# Reshaping a nanobody against the phosphohistidine phosphatase SixA

The nanobody covered a surface of Verrucomicrobiota SixA built mostly from loops, where exposed valines and prolines lay among acidic and basic side chains. Whether a design ranked better or worse came from the predicted quality of its computed interface, and nothing here was tested experimentally.

Target sequence: MHLYLIRHAHALDGDDDVVRPLSPKGRKQIRAVGKWLRDTGAFEAVEIWHSPLRRAEETAKFLARRLKSKARLTDVGGLRPDDAADSIYKKLHQLRHPVALVGHEPHLSALASLLVAGESVPARFVFKKCSVLRLDRIDGVWAVRWQISPELV

Starting nanobody: QVQLVESGGGVVQAGGSLRLSCAASGSISRIHEMAWYRQAPGNVRRLVAAIAWKTGETNYEDSVRGRFTISRDNAENTVSLQMNSLKPEDTAIYYCNVITYSPKEDEPSESWGQGTQVTVSS

Predicted starting complex, target first:
């Protein structure tokens, strides 16, 4: 099973955190990462889960459009910045198809650490905005395949 | 920027107890986690205990599990380490660590305290 952990791209400031949209910088980040993923064929997710926060939803939508992906986009509970990693961790145990998650720090670091190392703290991963971490589940074990960020591609 | 002030170290007999405290100053809304690490002479710095700031989830090195307890006080921006049943092998410099994030930066920042000596005599 292929899993992609994606931190939302750069967002504008605003009084209402829930509705802060992506910035022009964030859109450039998505174009860079999307080009790399498309050119390499590295993105195989058939479903994209995103947090309800606008910046995560927009990252999912814009990335899917850049990739011409047919993946279904779903607002999934448990992907907010301060959610415990255990909720998503349990949902992933039952999945058999490739999925991408668009979320936030510190949740993504805690989740990746829990999957790979069995503990949500200390953080073992650095997620830059619009970065993508690919993990594979092989015989019940999560292994790191790669991590990219906009400045590397 | 976050500054860390550690306290509570000292000399204690084997079987005794100590409580370490670490106060963070700066922006409190940006703390991801806090932790205690230790370094014995001639060894690398190693994790002792960590706590997630918002969820309160903890993790401990196997050799201290059941003897040490990490706790947080969100109101005071303070992490503590209660150390019971101390052994001579617990002798080390103990360092407070914090991981924070800022909206202006694309990646988290890490800060360390200056360290506090714990010495356990037999």
């Amino acid at each position: 099973m292929h899993l992609y952990l994606i931190r939302h791209a750069h967002a504008l400031d605003g009084d209402d955190d829930v509705v802060r949209p992506l910035s022009p910088k964030g859109r450039k980040q998505i174009r860079a990462v999307g080009k790399w993923l498309r050119d390499t064929g590295a993105f195989e997710a058939v479903e994209i889960w995103h947090s309800p926060l606008r910046r995560a939803e927009e990252t999912a939508k814009f990335l899917a459009r850049r990739l011409k992906s047919k993946a279904r986009l779903t607002d999934v509970g448990g992907l907010r910045p301060d959610d415990a990693a255990d909720s998503i961790y349990k949902k992933l145990h039952q999945l058999r198809h490739p999925v991408a998650l668009v979320g936030h720090e510190p949740h993504l670091s805690a989740l990746a650490s829990l999957l790979v190392a069995g503990e949500s703290v200390p953080a073992r991963f650095v997620f830059k905005k619009c970065s993508v971490l690919r993990l594979d589940r092989i015989d019940g074990v999560w292994a790191v395949r790669w991590q990219i960020s906009p400045e590397l591609v | 920027q976050v500054q860390l002030v550690e306290s509570g170290g000292g000399v204690v007999q084997a079987g005794g107890s100590l409580r370490l405290s670490c106060a963070a100053s700066g922006s409190i809304s940006r703390i991801h986690e806090m932790a205690w690490y230790r370094q014995a002479p001639g060894n690398v710095r190693r994790l002792v205990a960590a706590i997630a700031w918002k969820t309160g989830e903890t993790n401990y090195e196997d050799s201290v599990r059941g003897r040490f307890t990490i706790s947080r006080d969100n109101a005071e921006n303070t992490v503590s380490l209660q150390m019971n049943s101390l052994k001579p092998e617990d002798t080390a410099i103990y360092y407070c660590n914090v991981i924070t994030y800022s909206p202006k930066e694309d990646e988290p920042s890490e800060s360390w305290g200056q360290g506090t000596q714990v010495t356990v005599s037999s």

Numbering runs sequentially along each chain rather than by an antibody scheme. At the start, the nanobody's CDR1 and CDR2 loops met the target around Pro106 and the Glu119–Ala123 stretch, while CDR3 reached toward Arg7, Lys128 and Lys129. Every replacement below was in the nanobody, and each mutant was built on and compared with the current lead, initially the starting design.

## Glu57Leu and Thr58Ile

Glu57Leu with Thr58Ile ranked worse. In CDR2, Glu57 had hydrogen-bonded to target Ser120, which leucine's hydrocarbon side chain could not do. Position 58 only grazed the target either way, so the missing bond was the likelier cause.

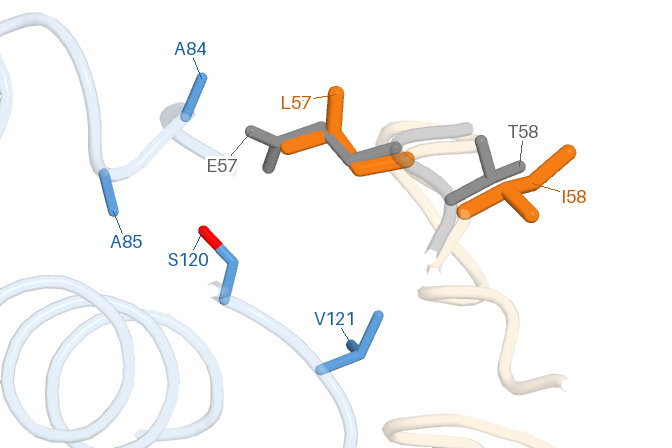
Glu57Leu and Thr58Ile near target Ser120 and Val121, with old side chains gray, new ones orange and target residues blue. In every panel, a dashed line is a polar contact in that particular model; some don't hold up in repeat predictions, and the text doesn't count them.

## Glu33Arg and Pro103Arg

With Glu33Arg and Pro103Arg, the mutant ranked far lower and had no reliable pose. Glu33 had hydrogen-bonded to the backbone of target Ala123, and Pro103's backbone to target Lys129. Arginine reversed the charge at 33 and added positive charge near that lysine, either of which could have hurt.

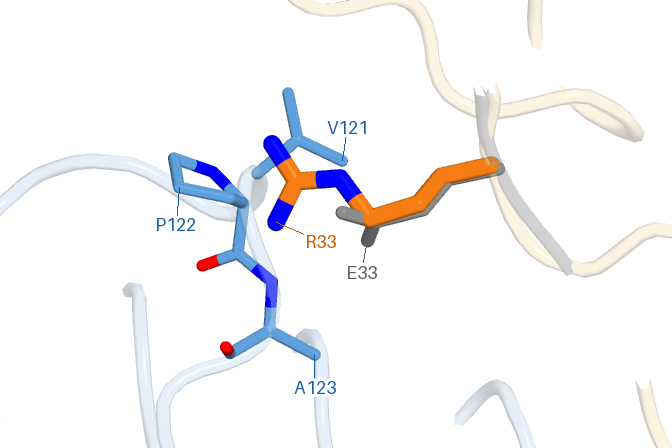
Glu33Arg laid onto the earlier pose, beside target Val121, Pro122 and Ala123.

## Ala50Leu, Ile51Thr and Tyr101Leu

The predicted effect of Ala50Leu, Ile51Thr and Tyr101Leu was strongly negative, leaving the binding mode uncertain. Ala50 had rested against target Val121, while the other two made only glancing contact. Leucine may have been too bulky at 50.

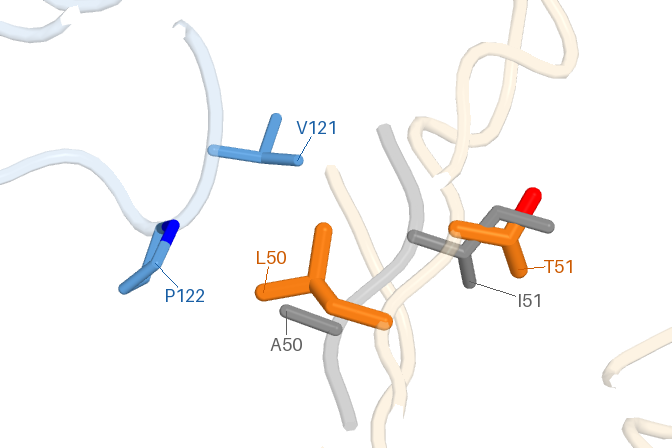
Ala50Leu and Ile51Thr near target Val121 and Pro122.

## Thr55Ser, Asn59Ser and Tyr101Ser

Thr55Ser, Asn59Ser and Tyr101Ser together ranked better and gave the new lead. Ser59 kept asparagine's hydrogen bond to the target's Val121 backbone and added one to Glu119. Ser55 still touched target Ala84, Ser101 made no lasting contact, and CDR3 gained backbone bonds to target Lys129. No one serine could be given the credit.

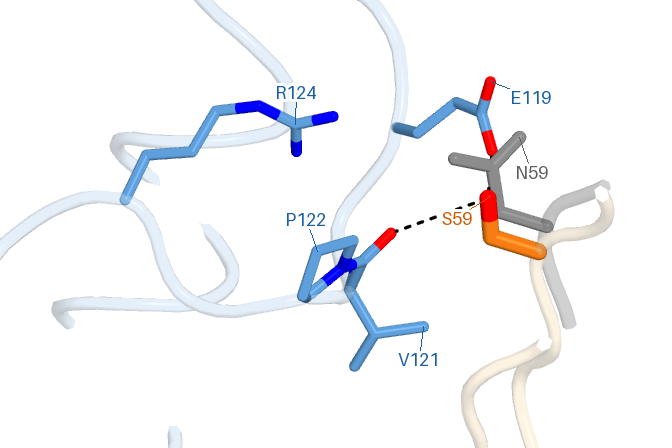
Asn59Ser beside target Glu119 and Val121.

## Glu57Arg, Pro103Val and Glu105Ile

Combining Glu57Arg, Pro103Val and Glu105Ile ranked far worse, with no dependable pose. Position 57 had bonded to target Ser120, and the other two to target Lys129 through their backbones. Reversed charge or a reshaped CDR3 might have been responsible.

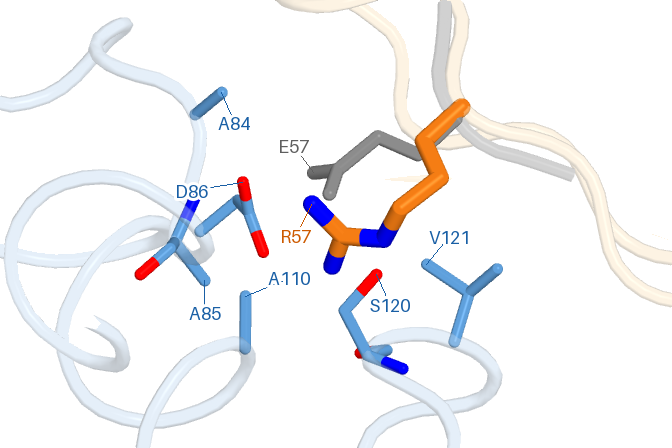
Glu57Arg laid onto the earlier pose, near target Asp86, Ser120 and Val121.

## Ala50Val, Lys104Phe and Glu107Phe

The mutant carrying Ala50Val, Lys104Phe and Glu107Phe ranked much lower and could not be placed confidently. Ala50 had leaned on target Val121 and Pro122, and Lys104 had just brushed target Lys129. Glu107 had formed a salt bridge with target Lys128, impossible for phenylalanine.

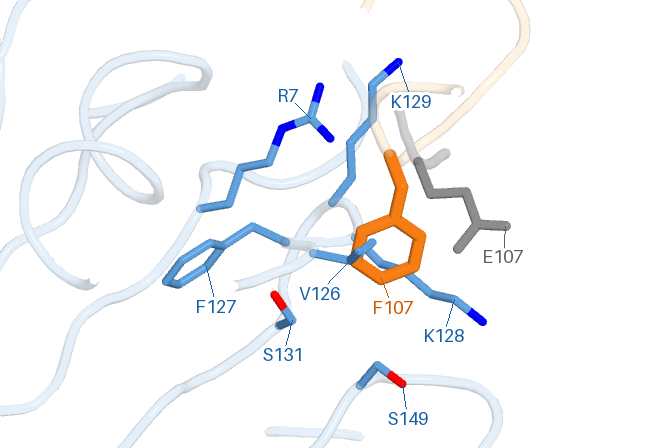
Glu107Phe laid onto the earlier pose, near target Val126 and Lys128.

## Glu57Leu and Glu107Phe

Pairing Glu57Leu with Glu107Phe had a large negative predicted effect. Phe107 lay against target Val126 and Lys128, but the salt bridge was gone, as was position 57's bond to target Ser120. Nonpolar contact apparently did not repay those losses.

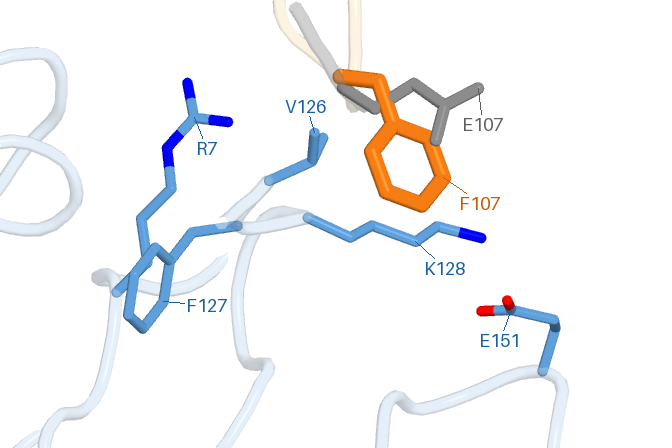
Glu107Phe beside target Val126 and Lys128.

## Ser59Pro and Glu107Pro

Ser59Pro plus Glu107Pro ranked far worse. The pose shifted, and neither proline held contact, giving up target Glu119, Val121 and Lys128. Backbone bonds from 103 and 105 to target Lys129 also disappeared, perhaps because proline constrained the chain.

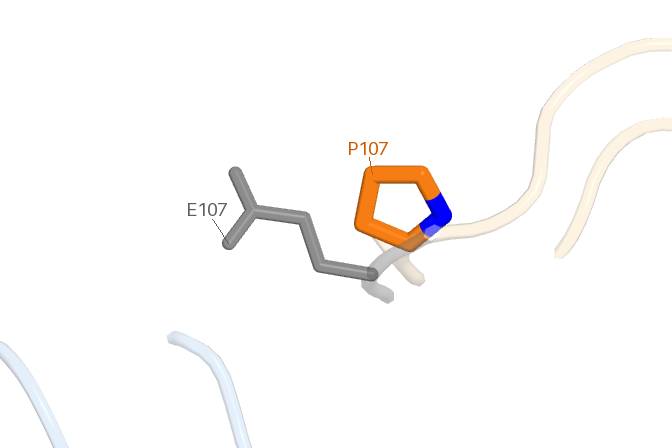
Glu107Pro with the old binder laid onto the new pose, and no target residue close enough to draw.

## Ile51Leu, Ser59Asp and Ser102Gln

After Ile51Leu, Ser59Asp and Ser102Gln, the design ranked far lower and lacked a trustworthy pose. Positions 51 and 102 had been peripheral. Ser59 had bonded to target Glu119, whose negative charge would probably repel an aspartate.

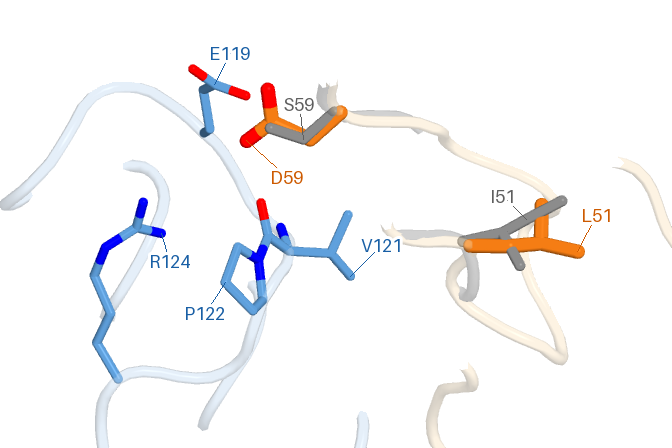
Ser59Asp and Ile51Leu laid onto the earlier pose, near target Glu119 and Val121.

## Ala50Val and Glu57Asp

Ala50Val with Glu57Asp ranked higher and became the current lead. Valine offered more nonpolar surface to target Val121 and Pro122, and the shorter aspartate kept the bond to target Ser120. Arg30 gained contact with target Pro81, and Pro103 with target Arg20, although Ser55 left target Ala84 and Ser59 lost its bond to the target backbone. Valine's earlier poor showing thus probably reflected the accompanying phenylalanines.

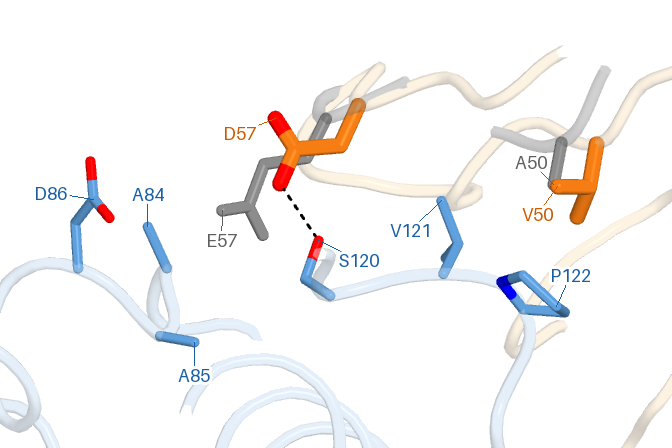
Glu57Asp and Ala50Val beside target Ser120, Val121 and Pro122.

## Asp57Gly and Asp106Gly

The predicted effect of Asp57Gly and Asp106Gly was sharply negative, and no convincing pose emerged. Asp106 had formed a salt bridge with target Lys25, a hydrogen bond with Gln29, and backbone bonds with Arg7 and Lys129. Glycines removed both this side chain and the one bonding to target Ser120.

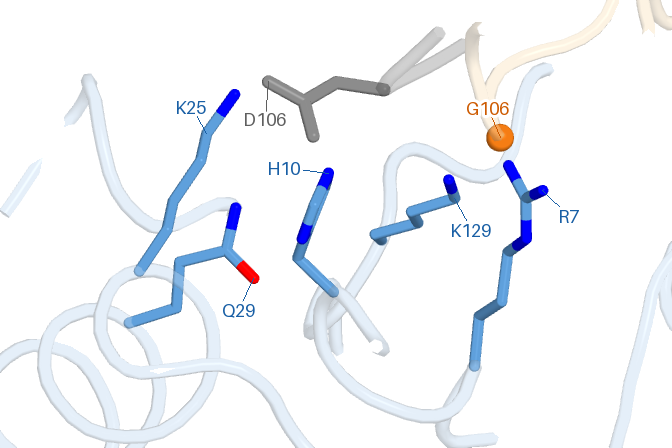
Asp106Gly laid onto the earlier pose, among target Arg7, Lys25, Gln29 and Lys129.

## His32Tyr, Val50Ala and Asp106Asn

His32Tyr, Val50Ala and Asp106Asn ranked worse as a set. Tyr32 still met target Glu105 and Pro106, and Ala50 kept valine's partners. Neutral Asn106 retained only the backbone bond to target Arg7, suggesting that the charge mattered.

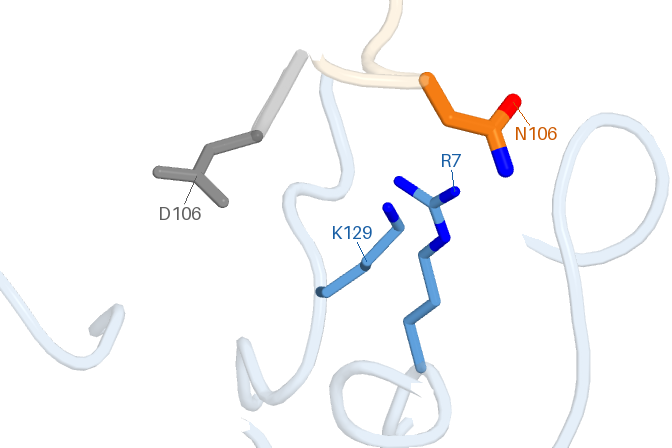
Asp106Asn near target Arg7 and Lys129, with the old binder laid onto the new pose.

## Glu33Asp, Glu105Ser and Glu107Gly

A mutant with Glu33Asp, Glu105Ser and Glu107Gly ranked much worse, its placement unresolved. Aspartate may have been too short to reach the target's Ala123 backbone. The other replacements stripped negative charge from beside target Lys128 and Lys129.

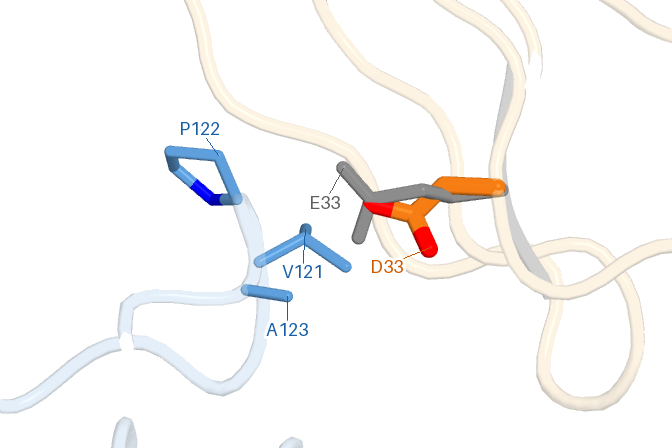
Glu33Asp laid onto the earlier pose, beside target Pro122 and Ala123.

## Asp57Glu, Ser59Ile and Ser102Asp

Together, Asp57Glu, Ser59Ile and Ser102Asp ranked far lower. Glu57 preserved the bond to target Ser120, but Ile59 could only press against target Glu119, without hydrogen bonding. Asp102, like serine, skimmed target Lys129, while neighboring Pro103 lost target Arg20.

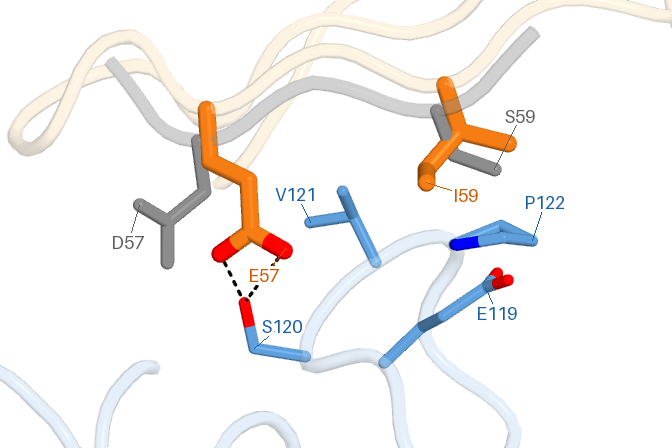
Ser59Ile and Asp57Glu along target Glu119, Ser120 and Val121.

## Arg30Gly and Asp106Glu

For Arg30Gly and Asp106Glu, the predicted effect was strongly negative. Glycine gave up arginine's contact with target Pro81 and salt bridge to Asp82. Glu106 still paired with target Lys25 but lost the bonds to Gln29 and Lys129, so length seemed to matter alongside charge.

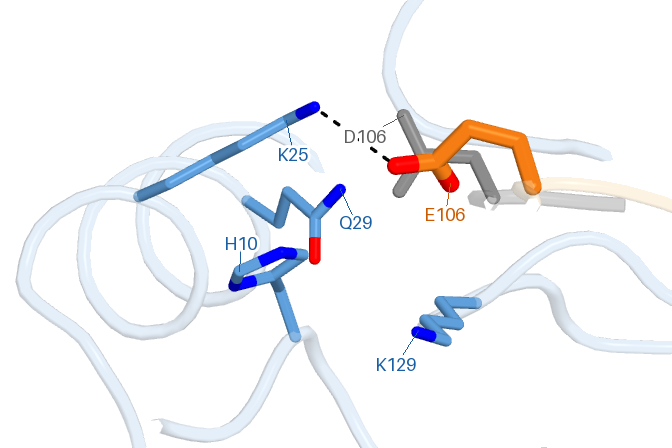
Asp106Glu near target Lys25, Gln29 and Lys129.

## Asp57Ser and Ser102Asp

Asp57Ser alongside Ser102Asp ranked far worse. Although polar, Ser57 made no hydrogen bond to target Ser120, perhaps for lack of reach. Asp102 found no stable partner, and contacts with target Pro81, Glu105 and Arg20 fell away.

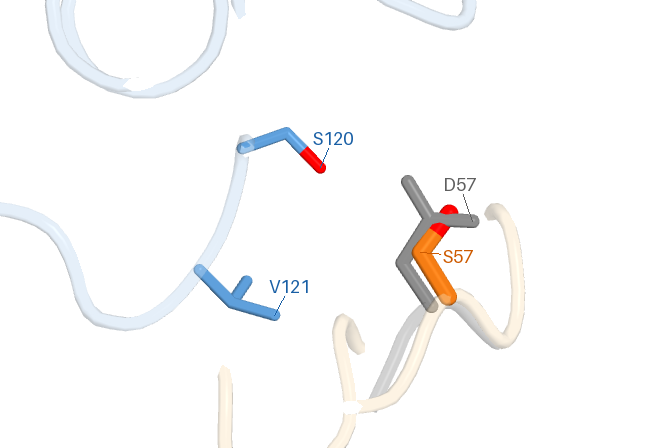
Asp57Ser beside target Ser120 and Val121.

## Ile28Thr, Arg30His and His32Phe

The CDR1 replacements Ile28Thr, Arg30His and His32Phe ranked much lower. Position 28 stayed off the target, and His30 let go of target Pro81 and Asp82. Phe32 kept target Pro106 and traded Glu105 for Ser109 and Ala123, which apparently did not compensate.

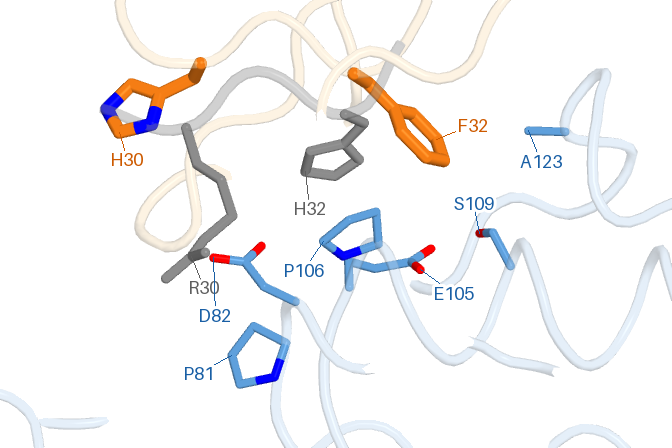
His32Phe and Arg30His near target Asp82, Glu105 and Pro106.

## Arg30His and Glu105Asp

With Arg30His and Glu105Asp, the mutant ranked worse. His30 touched target Pro106 and hydrogen-bonded to Asp82, plausibly a poorer substitute for arginine's salt bridge. Asp105 kept its backbone bond to target Lys129, and Asp106 gained salt bridges to target Arg7 and Lys129, but Pro103 lost its contacts.

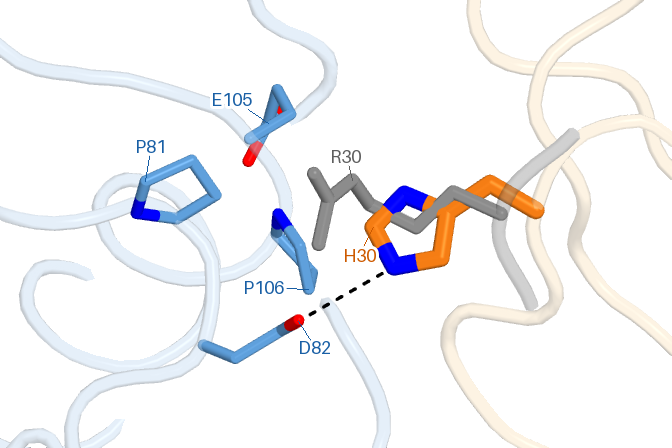
Arg30His near target Pro81, Asp82 and Pro106.

## What the predictions favor on this surface

The best design carried Ala50Val, Thr55Ser, Glu57Asp, Asn59Ser and Tyr101Ser. It ranked far better than the start and had a confidently predicted interface.

Final nanobody: QVQLVESGGGVVQAGGSLRLSCAASGSISRIHEMAWYRQAPGNVRRLVAVIAWKSGDTSYEDSVRGRFTISRDNAENTVSLQMNSLKPEDTAIYYCNVITSSPKEDEPSESWGQGTQVTVSS

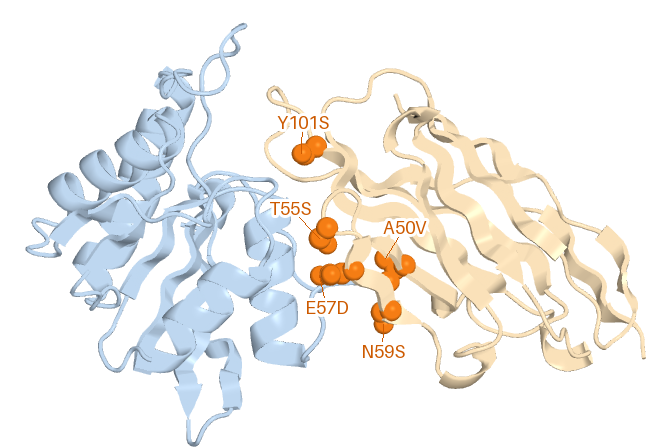
The final complex, with the target pale blue, the nanobody pale orange and side chains that differ from the start as orange spheres.

Because replacements always came in groups, preferences at single positions remain inferences. Along the target's Glu119–Ala123 loop, the predictions favor a compact hydrophobic residue at nanobody position 50, beside framework Leu47, to cover Val121 and Pro122. Around it, they favor hydrogen-bonding side chains: glutamate at 33, an acid at 57 and serine at 59.

Elsewhere they favor complementary charges: the nanobody's Arg30 and Lys54 near target Asp82, its Asp106 against Lys25 and Gln29, and its Glu107 beside Lys128. The nanobody's His32 covers target Pro106, while the backbone at 103, 105 and 106 holds target Lys129.

The changes to avoid are hydrophobic residues, glycine or proline in place of these polar contacts, charge reversals at 33 or 57, an acid facing target Glu119, and any change to the length or charge of Asp106.